Interviewer: The target is a SpoU rRNA Methylase family protein from Leeuwenhoekiella, possibly a single domain of it.

Target sequence: MKTKQLNHEETQLAPQPLPFVLVCDRVNSPANAGSLFRLADALGIEHIYFCQASLNFESTRLKRTARSSEKQVAYTAVEDVETLLLQLKNEGFSCIGLELTTQSIPLETFKHQAFEKIALVLGNERHGIDQRILEQLDYLTYIPMHGKNSSMNVSQAAAIAAYQLLNAPKHER

Starting minibinder: MNLEEIVKEVTKKLPEENRKAIEKEAAEIMEASGGKITLSVIRKIMMVLFKNGATYEEPARLYKWYRENEERLERENAAQ

Predicted complex (target, then binder):
Amino acid sequence: MKTKQLNHEETQLAPQPLPFVLVCDRVNSPANAGSLFRLADALGIEHIYFCQASLNFESTRLKRTARSSEKQVAYTAVEDVETLLLQLKNEGFSCIGLELTTQSIPLETFKHQAFEKIALVLGNERHGIDQRILEQLDYLTYIPMHGKNSSMNVSQAAAIAAYQLLNAPKHER
Amino acid sequence: MNLEEIVKEVTKKLPEENRKAIEKEAAEIMEASGGKITLSVIRKIMMVLFKNGATYEEPARLYKWYRENEERLERENAAQ
Repeated sequence: MKTKQLNHEETQLAPQPLPFVLVCDRVNSPANAGSLFRLADALGIEHIYFCQASLNFESTRLKRTARSSEKQVAYTAVEDVETLLLQLKNEGFSCIGLELTTQSIPLETFKHQAFEKIALVLGNERHGIDQRILEQLDYLTYIPMHGKNSSMNVSQAAAIAAYQLLNAPKHER
Repeated sequence: MNLEEIVKEVTKKLPEENRKAIEKEAAEIMEASGGKITLSVIRKIMMVLFKNGATYEEPARLYKWYRENEERLERENAAQ
């Protein structure tokens, strides 16, 4: 099989995906924030909300990790995530939390679920999503893992979840 | 400051028509709750604000007021 890399001018962009935003509850690492900007640019995620975060968006660490994607992706620093979630629900978003809980279901079970607009809620790097926020969400999901002592970085988990949710099969449509 | 006062304060820059709709709907929510001010009541009023021209700021100020007064409101609810 012969192949070559396409250059930027040869690349045909996919159709615009469904409306999708990230809601970050206390994501405080500049590296994680930068990775989320790159993810959002790549997947056509239209907005990132950084809630109660101690981030400097002019940080060299954040900008280096984001590789200029922070200039292409809309974002807002927000003090109160609970108010933001009500705003998003009023705008028609389904608010989906990425967290292992007694009520969360495996991510792959959404492959048959049709969503019109998605807000993916991500938690603090160490403490996860606050309990009060979990109780406000429409859906809770987790990525099944097979390691015994490993946890997944929040930006990596977001990438898996966002890709799955944006590319869920549409056969029931 | 009580619930009626904070709702009036946070909505004072909205058009008069919107303010009147909010006050009416908030009163209906309070009547349905039996006069009890709970998180559920506050969330319903916040949604009323969003539906009547408010942006993030007005509902956020109402929610902050609730958080700052939560213990007092719980005592008042229990006294009914």

Designer: Every structure and binding outcome here is computed, not measured in an experiment.

Interviewer: The first mutant changes the binder with p.Arg43Lys and p.Glu70Asp. What do the original residues touch?

Designer: Arg43 lies against the target's Leu86 and Gln136, and Glu70 grazes its Arg132. The mutant is a poorer predicted binder, so the starting design remains the baseline. Lys43 keeps Leu86 and hydrogen-bonds to Gln136, while Asp70 makes no lasting contact. Both charges are preserved, so shorter reach may be the problem.

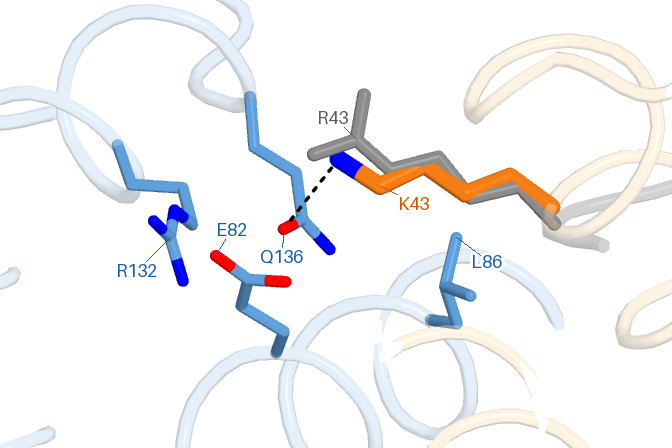
The p.Arg43Lys edit beside target Glu82, Leu86, Arg132 and Gln136, with the old side chain gray, the new one orange and target residues blue. Dashes in these pictures mark polar contacts in a single prediction; the text goes by what most predictions agree on, which may be fewer bonds.

Interviewer: What if p.Arg43Lys comes with p.Tyr63Arg?

Designer: The binder's Tyr63 rests against target Asp80 and Glu82, hydrogen-bonding to Glu82 and Arg132. This pair also gives a poorer predicted binder. Lys43 loses Gln136. Arg63 forms a salt bridge with Glu82 but sits near the positive Arg132, where repulsion could offset the gain.

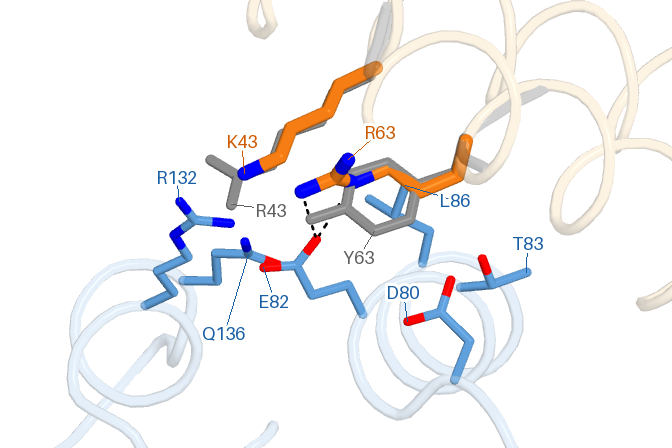
The p.Tyr63Arg and p.Arg43Lys edits near target Asp80, Glu82, Leu86, Arg132 and Gln136.

Interviewer: How about p.Tyr56His with p.Arg67Tyr?

Designer: Tyr56 nestles against the target's Val78, Thr83 and Leu84 and hydrogen-bonds to the backbone of Asp80. The binder's Arg67 is near the like-charged target Arg132. The result is a far poorer predicted binder, with no reliable placement on the target. Histidine may be too short to replace tyrosine's ring and hydroxyl, though either edit could be responsible.

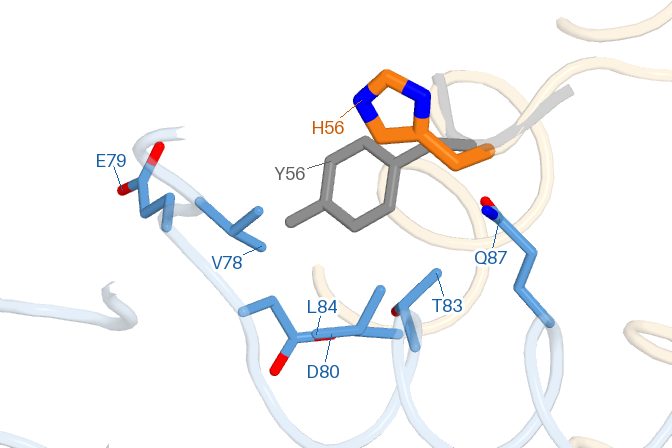
The p.Tyr56His edit, laid onto the earlier design's pose, near target Val78, Asp80, Thr83 and Leu84.

Interviewer: And p.Leu49Met with p.Leu62Phe?

Designer: Neither leucine, in the binder's third and fourth helices respectively, has a steady target contact. The mutant is a better predicted binder and becomes the baseline. The new residues make no steady contact either. They might improve the binder's own packing, but the interface contacts offer no explanation.

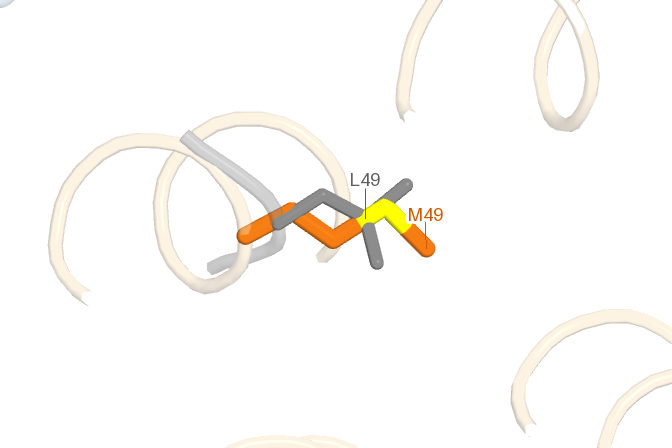
The p.Leu49Met edit, with no target residue close enough to draw.

Interviewer: What happens with p.Asn52Tyr and p.Tyr63Arg?

Designer: Asn52 is in a binder loop, off the interface, and Tyr63 is the ring beside target Asp80, Glu82 and Arg132. We get a poorer predicted binder. Tyr52 stays clear of the target. Arg63 forms salt bridges with Asp80 and Glu82, and the binder's Arg67 pairs with Asp80, but its Arg43 loses target Gln136. Added charge pairs evidently need not improve a prediction, perhaps because burying charges costs favorable contact with water.

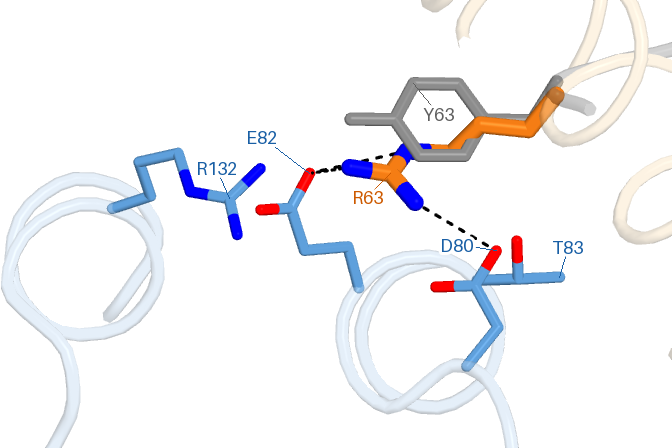
The p.Tyr63Arg edit near target Asp80, Glu82, Thr83 and Arg132.

Interviewer: Where do p.Met46Pro and p.Phe50Tyr act?

Designer: In the binder's third helix. Met46 covers target Thr83 and Leu86, and Phe50 lies across Leu86, Gln87 and Asn90. The mutant is a much poorer predicted binder, and its position on the target is uncertain. Proline lacks the backbone hydrogen a helix needs, making it the likelier cause, though tyrosine's added hydroxyl may contribute.

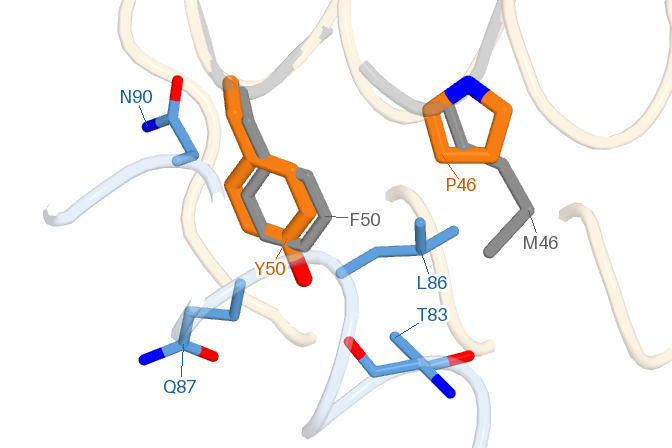
The p.Phe50Tyr and p.Met46Pro edits, laid onto the earlier design's pose, near target Thr83, Leu86, Gln87 and Asn90.

Interviewer: Then p.Tyr56Lys with p.Glu70Gln?

Designer: Tyr56 fills the spot by target Val78, Asp80, Thr83 and Leu84, while Glu70 only brushes Arg132. Replacing them yields a far poorer predicted binder with no trustworthy pose. A flexible, charged lysine probably cannot supply the flat, largely nonpolar surface of tyrosine. The glutamine's share is unknown.

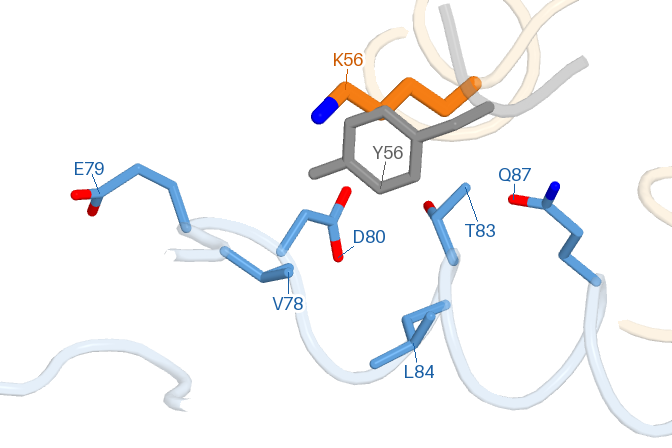
The p.Tyr56Lys edit near target Val78, Asp80, Thr83 and Leu84.

Interviewer: What about p.Lys12Ser and p.Val41Ala?

Designer: Lys12 is in a binder loop and Val41 in its third helix, neither in steady contact with the target. This is a better predicted binder, and both edits join the baseline. The smaller replacements also stay off the interface. Alanine favors helices more than valine does, which might help, but the contacts leave the gain unexplained.

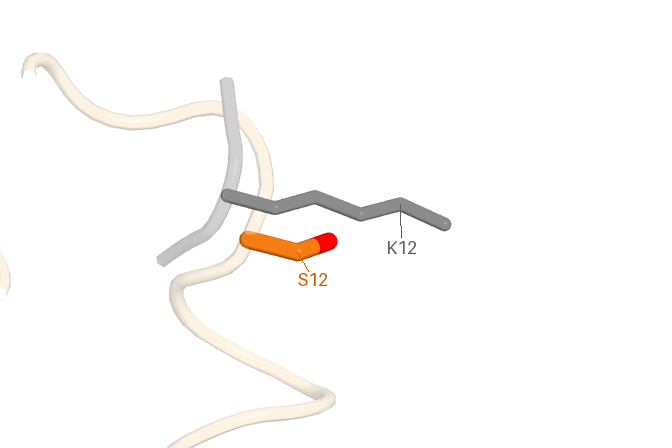
The p.Lys12Ser edit, with no target residue near enough to show.

Interviewer: Next is p.Tyr63His with p.Arg72Lys.

Designer: Tyr63 hydrogen-bonds to target Glu82 and Arg132, whereas Arg72 has no regular partner on the target. Together the edits make a better predicted binder, which becomes the baseline. His63 stays against Asp80 and Glu82 and now hydrogen-bonds to Asp80, which the binder's Tyr56 also leans on. A compact polar ring plausibly suits this acidic patch. Lys72 makes no steady contact, although its contribution cannot be separated out.

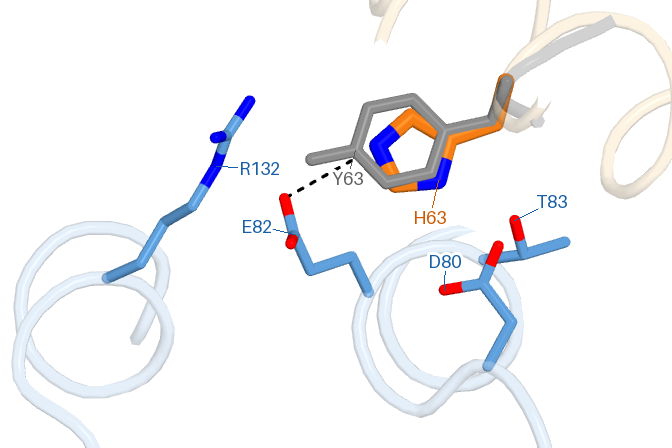
The p.Tyr63His edit beside target Asp80, Glu82, Thr83 and Arg132.

Interviewer: How do p.Met47Ala and p.His63Met fare?

Designer: Met47 sits against target Leu86 and Asn90, and His63 has its hydrogen bond to Asp80. The mutant is a far poorer predicted binder. Ala47 falls short of the target, and Met63 only skims Asp80, Glu82 and Thr83. Nonpolar contact and a hydrogen bond disappear together, so this pair alone cannot say which matters more.

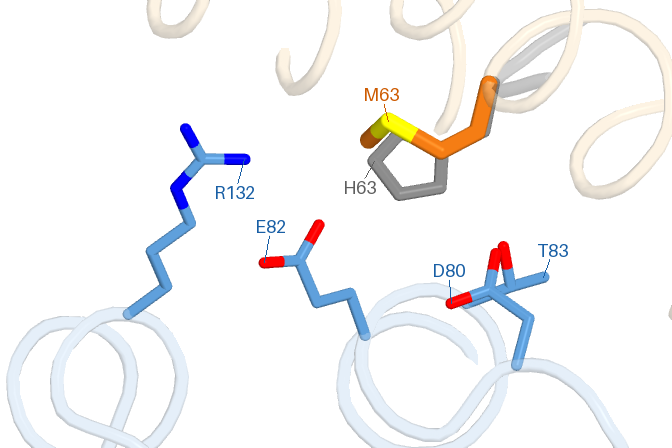
The p.His63Met edit near target Asp80, Glu82, Thr83 and Arg132.

Interviewer: And p.His63Phe with p.Tyr66Leu?

Designer: His63 faces the target's Asp80 and Glu82, and Tyr66 lightly touches its Arg132. Out comes a much poorer predicted binder, without a dependable pose. Phenylalanine keeps a ring but offers the acids no hydrogen-bond donor. That may hurt, as may losing the aromatic side chain at binder position 66.

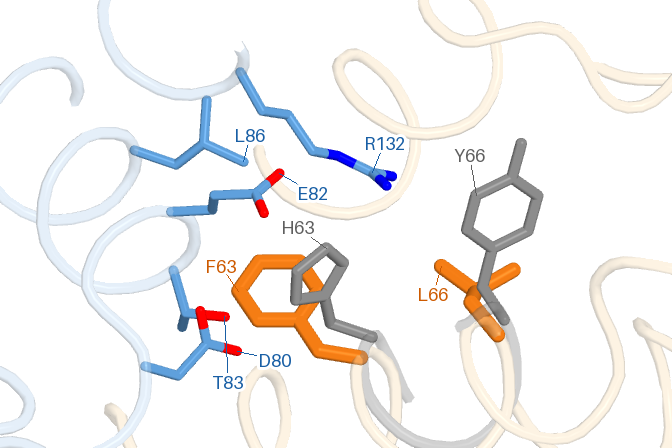
The p.His63Phe and p.Tyr66Leu edits, laid onto the earlier design's pose, near target Asp80, Glu82 and Arg132.

Interviewer: What do p.Lys51Glu and p.Tyr66Phe do?

Designer: Both are at the rim, Lys51 grazing target Asn90 and Tyr66 grazing Arg132. The mutant is a comparable predicted binder, so the baseline stands. The same light contacts persist, while the binder's Leu39 meets target Arg132 and its Tyr56 meets Leu84. Neither the charge at 51 nor the hydroxyl at 66 seems important.

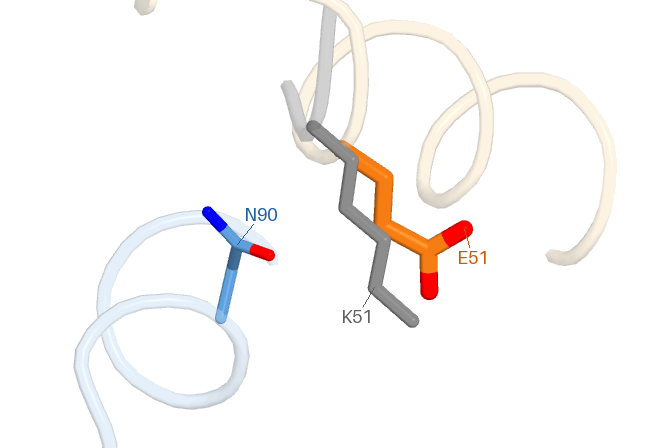
The p.Lys51Glu edit beside target Asn90.

Interviewer: Consider p.His63Arg with p.Arg67Leu.

Designer: His63 hydrogen-bonds to target Asp80, and Arg67 has no steady contact in this baseline. These edits produce a far poorer predicted binder. Arg63 makes salt bridges with Asp80 and Glu82 but lies near the target's Arg132, which Leu67 just reaches. Arginine at 63 has now accompanied a decline with different partner edits, suggesting it fits badly despite the neighboring acids.

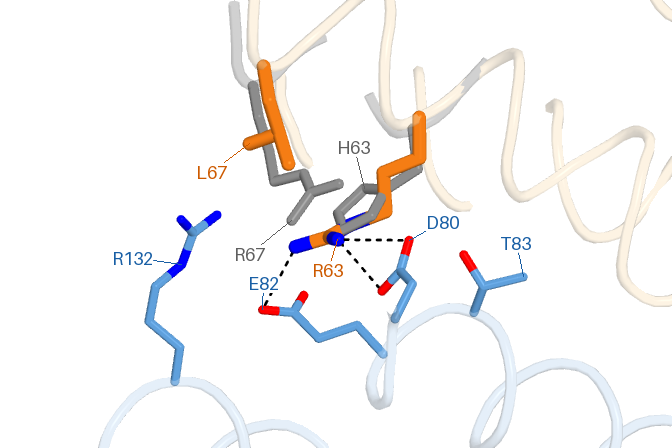
The p.His63Arg and p.Arg67Leu edits near target Asp80, Glu82, Thr83 and Arg132.

Interviewer: What about p.Met46Gly together with p.His63Met?

Designer: Met46 contacts target Thr83 and Leu86, and His63 contacts Asp80 and Glu82. The mutant is neither a better nor a poorer predicted binder, and the baseline is unchanged. Gly46 and Met63 touch the target only lightly, but other contacts shift. The binder's Met47 gains target Lys89, its Leu39 gains Arg132, and its Arg43 leaves Leu86 and hydrogen-bonds to the Arg132 backbone. This rearrangement may compensate. Since Met63 is tolerated here, p.Met47Ala looks the likelier cause of the earlier drop.

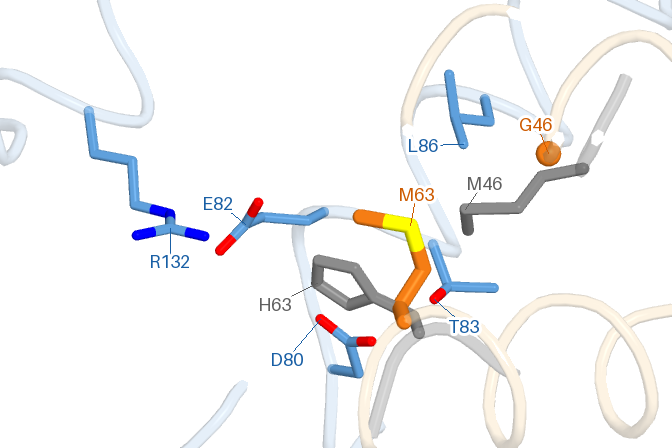
The p.His63Met and p.Met46Gly edits near target Asp80, Glu82, Thr83 and Leu86.

Interviewer: And if p.Tyr56Lys is paired with p.Ala60Tyr?

Designer: Tyr56 rests on target Val78, Asp80 and Thr83, with its hydrogen bond to the Asp80 backbone, and Ala60 sits against Thr83. That makes a far poorer predicted binder. Lys56 has no lasting target contact. Tyr60 meets Asp80 and Thr83 and hydrogen-bonds to Gln87, but a tyrosine one helical turn away apparently cannot substitute for the original.

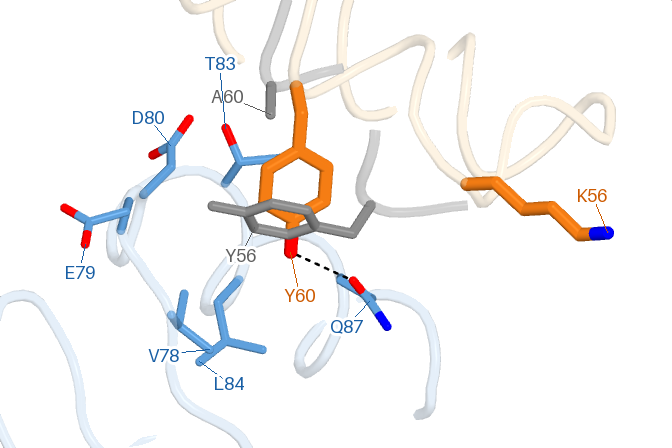
The p.Tyr56Lys and p.Ala60Tyr edits near target Val78, Asp80, Thr83 and Gln87.

Interviewer: How does p.Tyr66Phe go with p.Glu70Lys?

Designer: Tyr66 brushes target Arg132, and in this baseline Glu70 forms a salt bridge with it. The mutant is about as good a predicted binder, and is not carried forward. Neither new residue holds a target contact, while the binder's Tyr56 picks up Leu84. The salt bridge appears dispensable, perhaps because it lies at the edge, where water competes for both charges.

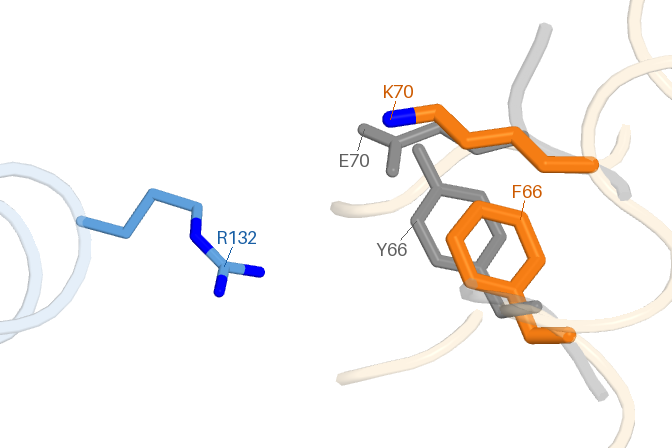
The p.Glu70Lys and p.Tyr66Phe edits near target Arg132.

Interviewer: What comes of p.Tyr56Glu and p.Ala60Val?

Designer: Tyr56 spans target Val78, Asp80 and Thr83, and Ala60 shares Thr83. Here we have a much poorer predicted binder. Val60 keeps Thr83, but Glu56 merely grazes Thr83 and Gln87. Losing the ring and its hydrogen bond is the probable cause, consistent with the histidine and lysine mutants at 56.

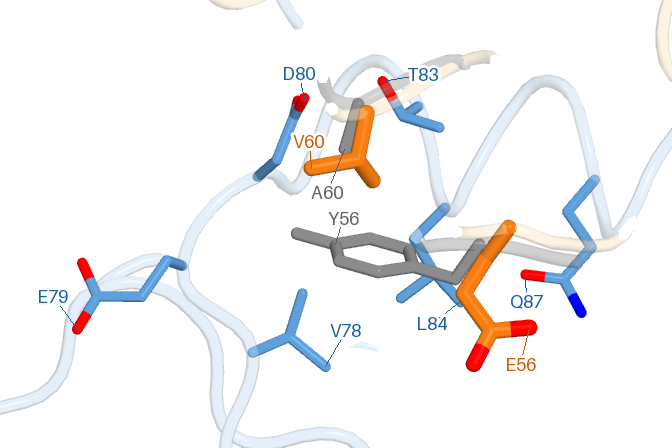
The p.Tyr56Glu and p.Ala60Val edits near target Val78, Asp80, Thr83 and Gln87.

Interviewer: And p.Phe50Ile with p.Glu70Phe?

Designer: Phe50 stretches over target Thr83, Leu86, Gln87 and Asn90, while Glu70 pairs with Arg132. A far poorer predicted binder results. Ile50 retains only Leu86 and Asn90, Phe70 has no steady contact, and the binder's Arg43 loses Leu86 and Gln136. Because losing the Glu70 salt bridge was tolerated before, the missing ring at 50 is the stronger suspect.

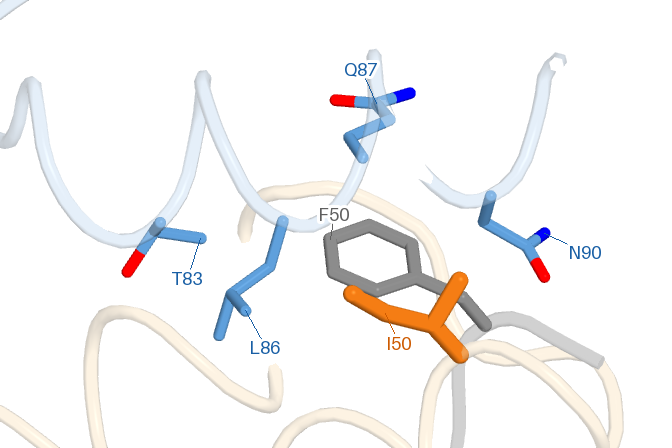
The p.Phe50Ile edit beside target Thr83, Leu86, Gln87 and Asn90.

Interviewer: Which design comes out best overall?

Designer: The baseline carrying p.Lys12Ser, p.Val41Ala, p.Leu49Met, p.Leu62Phe, p.Tyr63His and p.Arg72Lys. It is a far better predicted binder than the start, with a confidently modelled interface. Of its changed residues, only His63 steadily touches the target.

Final sequence: MNLEEIVKEVTSKLPEENRKAIEKEAAEIMEASGGKITLSAIRKIMMVMFKNGATYEEPARFHKWYRENEEKLERENAAQ

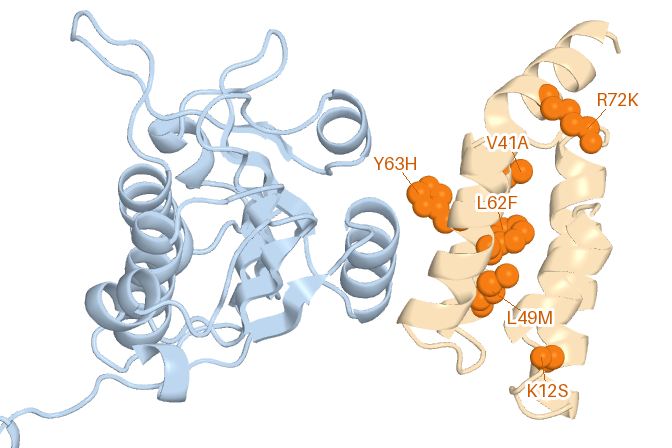
The whole final complex, with the target pale blue, the binder pale orange and side chains that differ from the start as orange spheres.

Interviewer: So what does this target want from a binder?

Designer: The predictions favor broad coverage of the target helix running from Glu82 to Asn90, along with the loop before it. On the binder, that means tyrosine at 56, against target Val78 and Thr83 and hydrogen-bonded to the Asp80 backbone, plus an aromatic Phe50 and a long nonpolar Met47 over target Leu86 and Asn90. At binder position 63 they favor a compact polar histidine facing target Asp80 and Glu82. The best design also keeps a small Ala60 against target Thr83, and Arg43 reaching Glu82, Leu86 and Gln136. Binder positions 51, 66 and 70 accept some changes, and Met46 can give way when other contacts compensate.

The predictions argue against replacing Tyr56, shrinking Met47 or Phe50, putting proline in the contact helix, and placing arginine at 63 for its salt bridges. Because the edits come in pairs, each of these preferences is an inference.